# Reading an antibody interface with ferredoxin

The target, ferredoxin: MKIIHSVEKCIGCGLCASICPDFWEMEDNDNKAHLKGQKSETEEEKEIIEESCAKEAAESCPVQAIEIL

The starting antibody Fv, heavy and light variable domains: VH: EVQLQESGPGLVKPSQSLSLTCTVTGYTNGPIIDWNWLRQLPGNKLEWMGYILAKDVTRYNPSLKRRISITRDTSKNQFFLQLNSVTTEDTATYYCARGIIYESIEIQYWGQGTSVTVSS VL: DIQMTQTTSSLSASLGDRVTISCRASQDIGDLLNWYQQKPDGTVKLLIYYASNLQSGVPSRFSGSGSGTDYSLTISNLDQDDIATYFCQQTKSIPLTFGGGTKLEIK

Modelled complex:
Amino acid sequence: MKIIHSVEKCIGCGLCASICPDFWEMEDNDNKAHLKGQKSETEEEKEIIEESCAKEAAESCPVQAIEIL
Amino acid sequence: EVQLQESGPGLVKPSQSLSLTCTVTGYTNGPIIDWNWLRQLPGNKLEWMGYILAKDVTRYNPSLKRRISITRDTSKNQFFLQLNSVTTEDTATYYCARGIIYESIEIQYWGQGTSVTVSS
Amino acid sequence: DIQMTQTTSSLSASLGDRVTISCRASQDIGDLLNWYQQKPDGTVKLLIYYASNLQSGVPSRFSGSGSGTDYSLTISNLDQDDIATYFCQQTKSIPLTFGGGTKLEIK
């Protein structure tokens, strides 16, 4: 399964990094959340085996920037 | 029923650090709750300073980033502001506030405000 | 940073009047806009969130409207308790930023 993260929609609130620090970190350069190690301005993807905390992060995002496919 | 109260010194000398405490009655935390510091500068200028989330994730106003620290002590239902290297331009009324991040960022409950003067 | 502008700094009106307070963002903020009331004693309340949603406990004579970059707070049937300064605030991006405020006086 795959995480899709829209950096473009992200408002920089920090919820996903708080809920799911395993997958998300906050980036100082653009004040947005990113999947760890990624720096896209538009969209990021990561293959995952289990949803883990990513499900809660996706459900909590106020702008629905996170999908799990 | 959530109530917030700021406390700390009202007068701080330039180049020192400003330290304030917010004490919360009716404290409830959760993944979408944010604990804010704001200030009102002369001329009605409201400025968001930053907030702290669950697991101590912080977001700061970039204008203050090198000088600000927000921390909390959940055992005492308190959170704290430290602003280093203050100048007279940090003279303001300081507020603590509880917000929620749900569809938007909403700063729902505000403290009474505390006046801080930075002066020699 | 997103700049929020309230061009009217003060406004005087009569009890029972309807007033509209304007707020403009420097870019499209997608309705991510709040309104706050600050009473003369300094106490602050959230009135409106997400441009038009009334916060619990706020009288229905308050309403919010607008989209994109242009937003308004309307206060109908002005009451003595409405003596305050009103601030808009965007939540589209960090840092969260406020308008300069509109002081309402009732004559």

The site centres on the target's Ile11–Gly14 loop and the helical Leu15 and Ser18, with Met26, Asp28, Asn31 and Pro62 nearby. The binder meets it mainly through heavy-chain loops CDR-H2 and CDR-H3. Numbering runs sequentially along each chain.

Every structure and outcome here comes from computation, not measurement. Each mutant is built on and compared with the parent, the best design so far.

## CDR-H2 and the loops near target Ile11

Q: Is heavy p.Lys55Gly worse at binding than the parent?

A: No, it is predicted to be better, and it is kept. In CDR-H2, Lys55 only grazes target Ser18 and Ile19, and glycine grazes Ser18 alone. Light Ile94 gains target Asn31, while heavy Pro31 leaves target Ile19. Glycine's flexibility may help the loop settle.

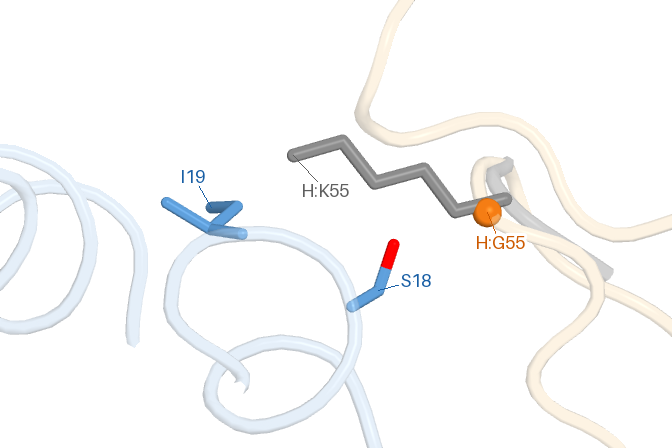
Heavy p.Lys55Gly beside target Ser18 and Ile19, with the old side chain gray, the new orange and target residues blue. Each close-up shows one of several predicted models, with close polar atoms joined by dashes; the text counts only contacts that most of the models share.

Q: What do heavy p.Ser104Val and light p.Leu32Asn together do to complex formation?

A: It is predicted to be strongly disfavoured. Ser104 in CDR-H3 merely brushes target Pro62, and Leu32 in CDR-L1 brushes target Ile11. The mutant has no reliable pose, and such faint contacts do not explain why.

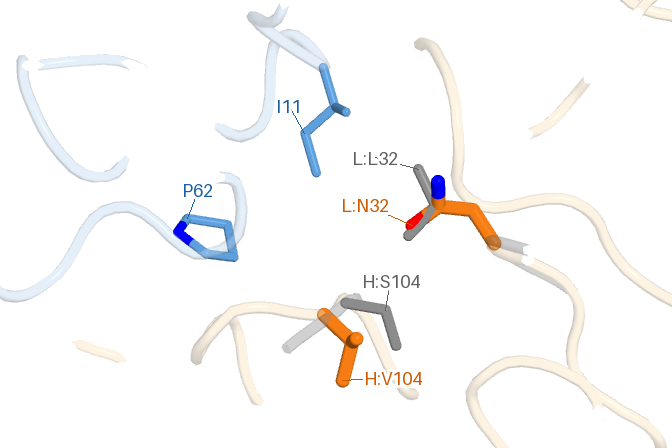
Heavy p.Ser104Val and light p.Leu32Asn, laid onto the parent's pose, with target Ile11 and Pro62.

Q: Does heavy p.Leu53Val impair binding?

A: Yes, predicted binding is severely impaired. Leu53 in CDR-H2 rests against target Gly14 and Ser18; with valine, the complex cannot be placed confidently. The shorter side chain probably cannot reach that surface.

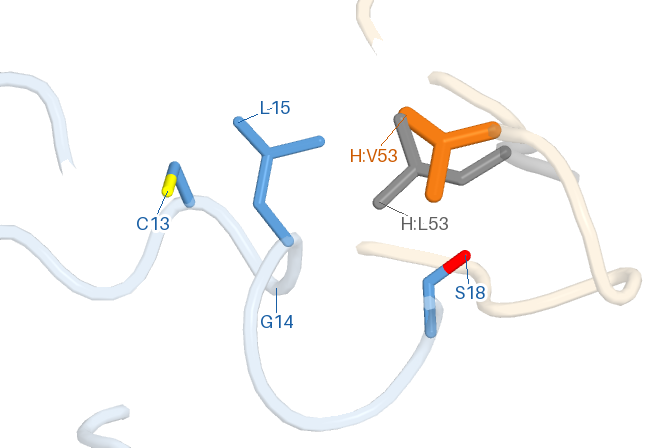
Heavy p.Leu53Val with target Cys13, Gly14, Leu15 and Ser18.

Q: Do heavy p.Ile101Lys and p.Tyr102Leu, both in CDR-H3, make a better binder?

A: No, a poorer one is predicted. Ile101 lies against target Cys13, Leu15 and Pro62, whereas lysine meets Ile11 and Gly12 in a shifted pose. Position 102 goes from skimming target Pro62 to skimming Ile11, and heavy Tyr51 loses its hydrogen bond to the target Cys13 backbone. A charge on a nonpolar patch is a plausible cause, though neither change is isolated.

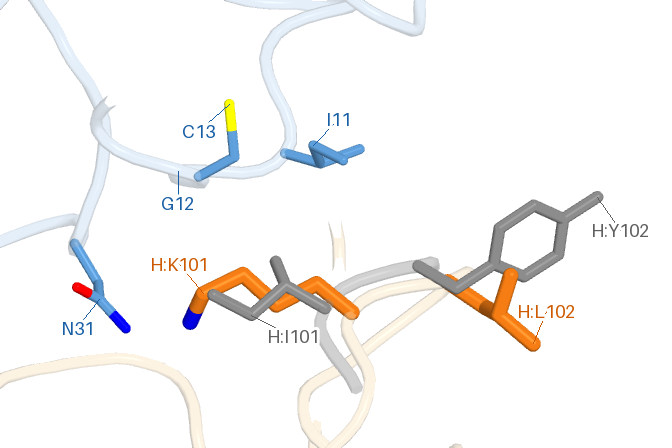
Heavy p.Ile101Lys and p.Tyr102Leu, with the parent laid onto the new pose, beside target Ile11, Gly12, Cys13 and Asn31.

Q: Should light p.Leu32Thr count as a gain of binding?

A: No, it is predicted to lose binding. Leucine's faint touch on target Ile11 disappears, heavy Ile105 also leaves Ile11, and light Ile94 leaves target Asn31. Leu32 may brace its neighbours better than a small polar residue can.

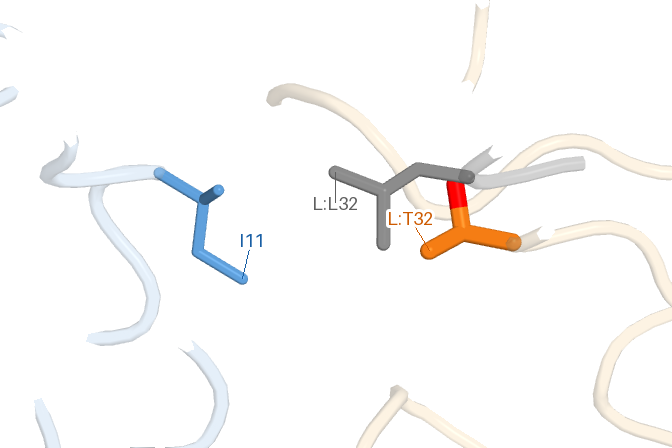
Light p.Leu32Thr beside target Ile11.

## The rim: CDR-H3, CDR-L3 and CDR-H1

Q: Is the mutant with heavy p.Tyr102Leu and light p.Lys92Gly a worse binder?

A: No, it is predicted to be better, and both changes carry forward. Before and after, heavy 102 only skims target Pro62 and light 92 only skims target Ile11. The contacts explain neither the gain nor which change supplies it.

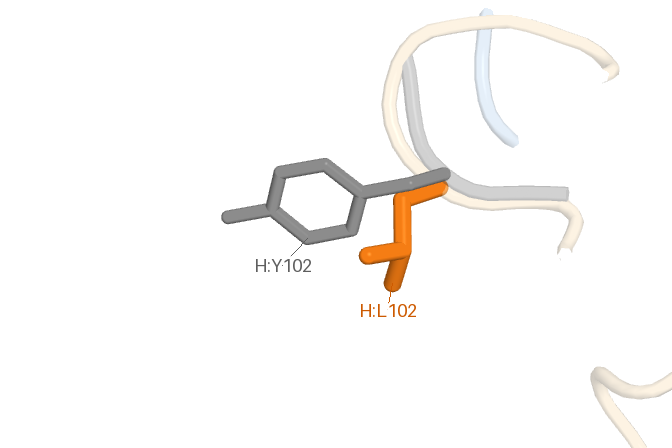
Heavy p.Tyr102Leu, with no target residue near enough to draw.

Q: What does heavy p.Glu106Ile do to complex formation?

A: It is predicted to leave it about the same, so the parent stays. Neither residue at this CDR-H3 position holds a steady target contact, which may be why losing the charge matters little.

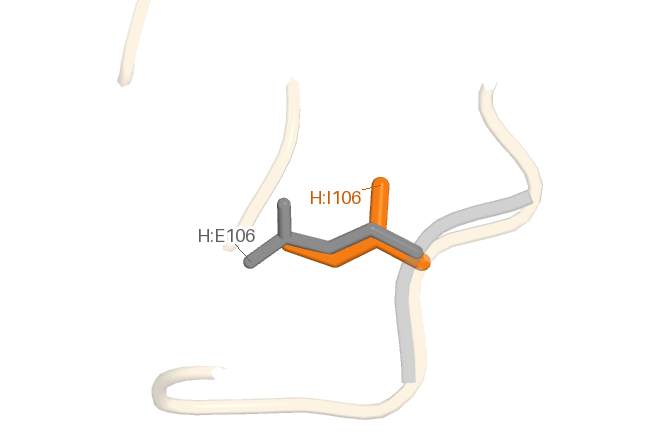
Heavy p.Glu106Ile, with no target residue in drawing range.

Q: Does heavy p.Ile32Arg impair binding?

A: No, it improves predicted binding and becomes the parent. Isoleucine in CDR-H1 leans on target Leu15. Arginine instead lies against target Ser60 and hydrogen-bonds to its backbone. Its length and hydrogen-bond donors seem to suit this polar edge.

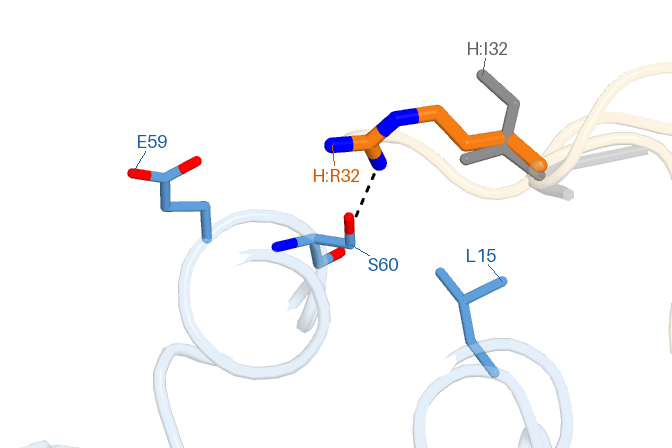
Heavy p.Ile32Arg with target Leu15, Glu59 and Ser60.

## Around target Cys13 and Ser18

Q: Do heavy p.Val57Asp and p.Leu102Ser give a better binder?

A: No, the prediction is for a poorer one. Val57 in CDR-H2 touches target Ala17 and Ser18. Aspartate hydrogen-bonds to Ser18 but gives up Ala17, and heavy Leu53 and Gly55 lose their Ser18 contacts. Position 102 stays marginal. The new bond may not repay the lost contacts, though the serine could also contribute.

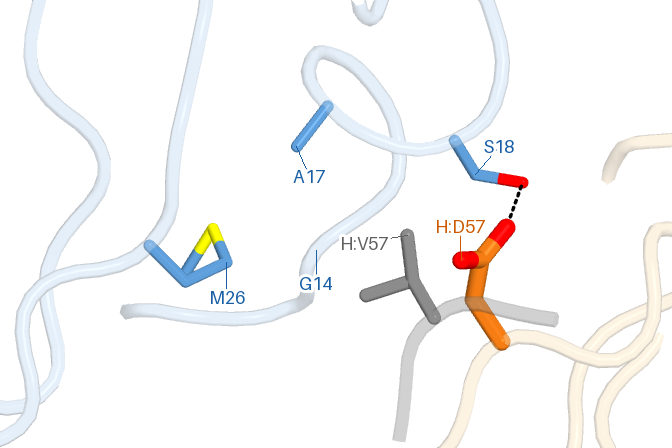
Heavy p.Val57Asp with target Gly14, Ala17, Ser18 and Met26.

Q: Is heavy p.Tyr51Trp a gain-of-binding mutant?

A: No, it loses predicted binding. Like tyrosine, tryptophan at this CDR-H2 position touches target Cys13 and hydrogen-bonds to its backbone. Despite gains elsewhere, heavy Ile101 loses Cys13 and heavy Ile105 loses both Cys13 and Ile11. The larger ring may displace CDR-H3.

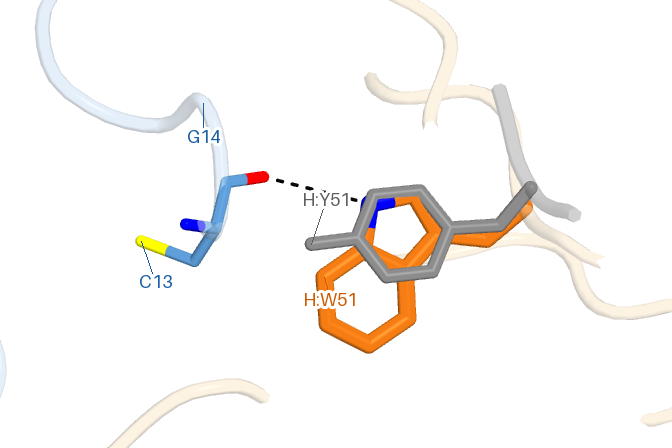
Heavy p.Tyr51Trp with target Cys13 and Gly14.

Q: Is heavy p.Ile101Leu worse at binding than the parent?

A: Yes, it is predicted to be worse. Leucine keeps target Cys13 and Leu15 but misses Pro62. The two side chains are isomers, so shape appears to matter here as well as hydrophobicity.

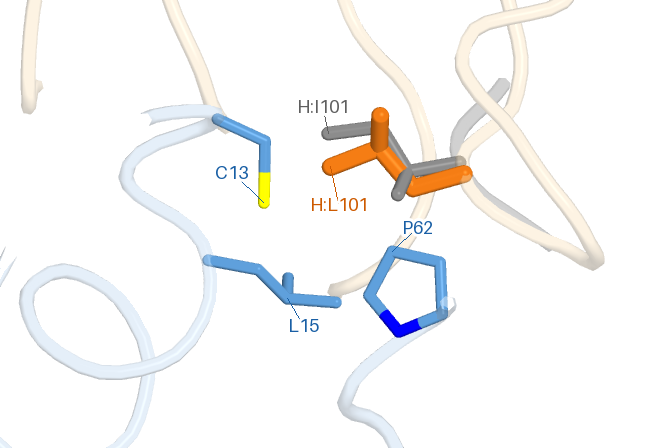
Heavy p.Ile101Leu with target Cys13, Leu15 and Pro62.

Q: How do heavy p.Leu102Gly and light p.Ser93Gly affect complex formation?

A: It is predicted to be essentially unaffected, and neither change is kept. The two positions graze target Pro62 and Ile11, respectively, with or without side chains, so there seems little to lose.

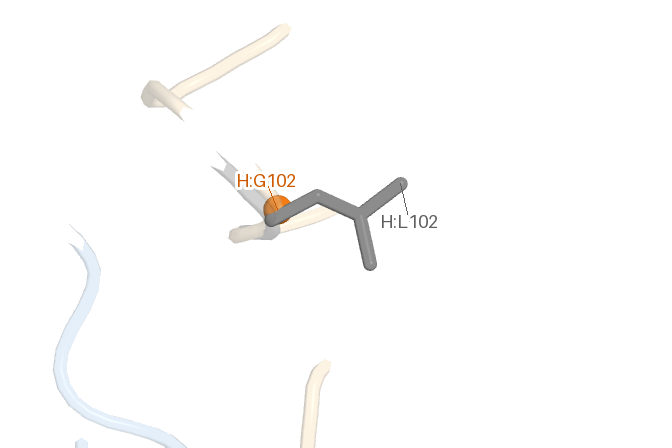
Heavy p.Leu102Gly, with no target residue close enough to show.

Q: Does heavy p.Tyr51Pro impair binding?

A: Yes, greatly, in the prediction. Proline loses both the packing and the backbone hydrogen bond at target Cys13, and heavy Arg59 loses its bond to the target Asn31 backbone. Proline has no donor to offer and may also distort CDR-H2.

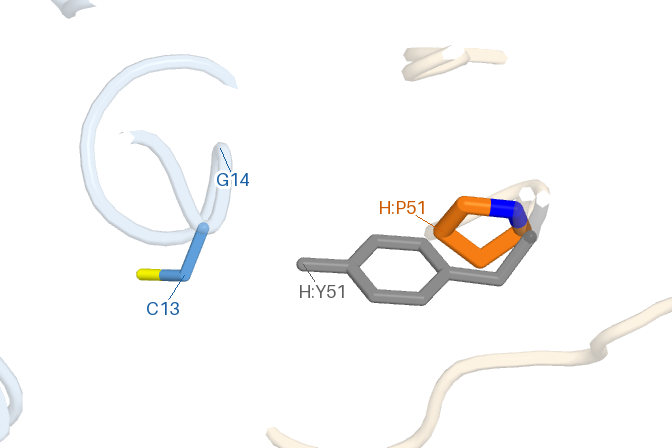
Heavy p.Tyr51Pro with target Cys13 and Gly14.

## CDR-H1 and CDR-H2 with their neighbours

Q: Do heavy p.Arg32Ile and p.Leu102Glu make a better binder?

A: No, it is predicted to be poorer. Position 32 trades its hydrogen bond at target Ser60 for the old contact with Leu15, while Glu102, like leucine, only brushes target Pro62. Heavy Val57 also loses target Ala17. Undoing the earlier arginine gain could account for this, although glutamate's share is unknown.

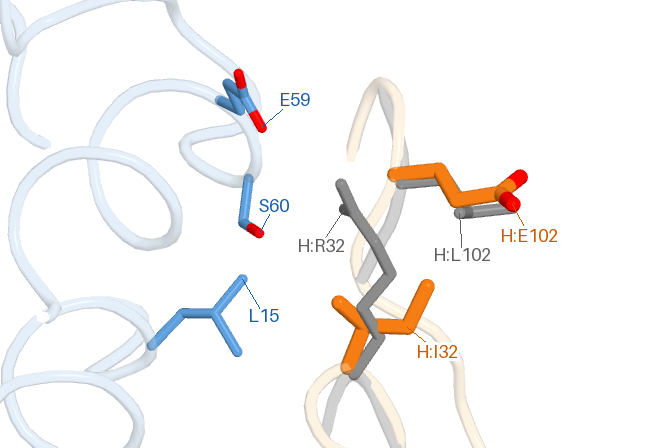
Heavy p.Arg32Ile and p.Leu102Glu with target Leu15, Glu59 and Ser60.

Q: Should heavy p.Val57Leu with light p.Ser93Gly count as a gain of binding?

A: Yes, a gain is predicted, and both changes are kept. Leucine retains target Ala17 and Ser18 and also reaches Met26, a good nonpolar partner. Light 93 still only skims target Ile11. That glycine appeared earlier in a neutral pair, so leucine is the likelier contributor, but it is never tested alone.

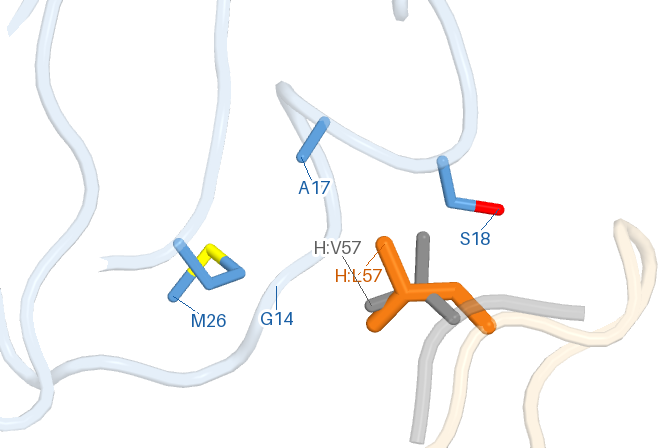
Heavy p.Val57Leu with target Gly14, Ala17, Ser18 and Met26.

Q: Is the mutant with heavy p.Arg32Leu and p.Tyr51Trp a worse binder?

A: Yes, it is predicted to be far worse. Leu32 meets target Leu15 instead of Ser60, and Trp51 touches target Cys13 without tyrosine's hydrogen bond. Heavy Ile105 loses Cys13 too. With two bonds to the target backbone gone, both changes may contribute.

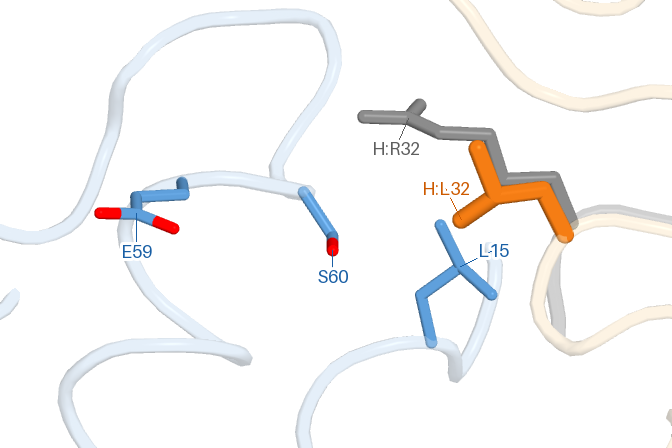
Heavy p.Arg32Leu with target Leu15, Glu59 and Ser60.

Q: What do heavy p.Leu53Ala and p.Ile105Leu do to complex formation?

A: It is predicted to be strongly disfavoured. Alanine loses all of leucine's contacts with target Gly14, Leu15 and Ser18, and heavy Leu57 leaves target Ala17. Position 105 keeps target Ile11 and Cys13. Together with the valine result, this points to shortening position 53 as the probable cause.

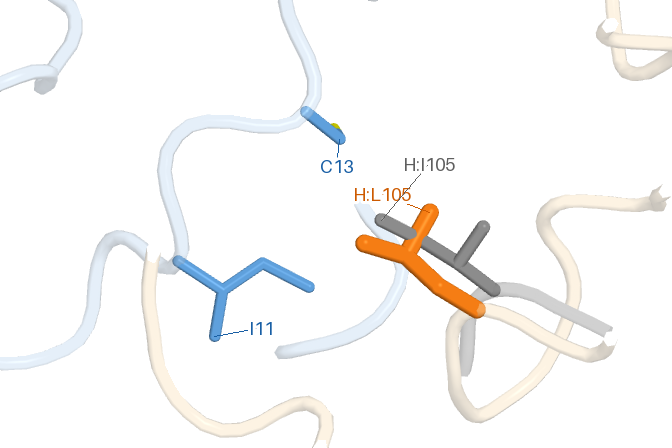
Heavy p.Ile105Leu with target Ile11 and Cys13.

## What ferredoxin wants from a binder

The best design carries heavy p.Ile32Arg, p.Lys55Gly, p.Val57Leu and p.Tyr102Leu, with light p.Lys92Gly and p.Ser93Gly. It is predicted to bind far better than the start, with a confidently modelled interface.

Its sequence: VH: EVQLQESGPGLVKPSQSLSLTCTVTGYTNGPRIDWNWLRQLPGNKLEWMGYILAGDLTRYNPSLKRRISITRDTSKNQFFLQLNSVTTEDTATYYCARGIILESIEIQYWGQGTSVTVSS VL: DIQMTQTTSSLSASLGDRVTISCRASQDIGDLLNWYQQKPDGTVKLLIYYASNLQSGVPSRFSGSGSGTDYSLTISNLDQDDIATYFCQQTGGIPLTFGGGTKLEIK

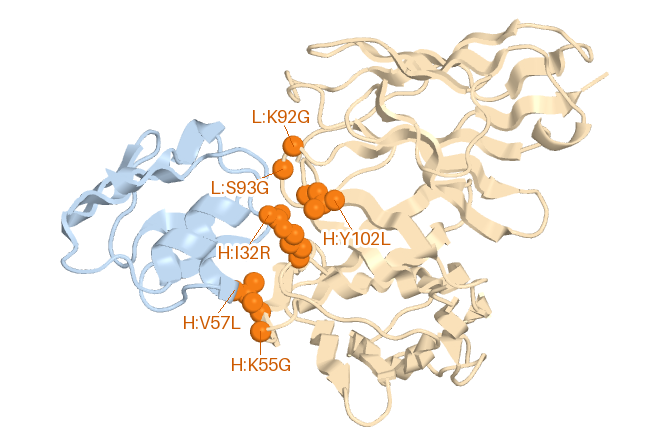
The final complex, with the target pale blue, the binder pale orange and side chains differing from the start as orange spheres.

The predictions favour closely fitted nonpolar side chains at the centre. Heavy Leu53 covers target Gly14, Leu15 and Ser18; heavy Leu57 spans Ala17 to Met26; heavy Ile101 meets Cys13, Leu15 and Pro62; and heavy Ile105 meets Ile11 and Cys13.

They also favour hydrogen bonds to the target backbone, from heavy Tyr51 to Cys13 and heavy Arg32 to Ser60. Heavy Arg59 bonds to the Gly12 and Asn31 backbone, heavy Lys65 forms a salt bridge with Asp28, and light Ile94 lies against Gly12 and Asn31, although these three are never varied.

At the rim, glycine is preferred to lysine at heavy 55, and heavy 106 tolerates isoleucine. The predictions advise against shortening heavy 53, putting tryptophan or proline at heavy 51, leucine at heavy 101, or a small polar residue at light 32. Charges at heavy 57 and 101 also look unfavourable, though that evidence comes only from paired changes.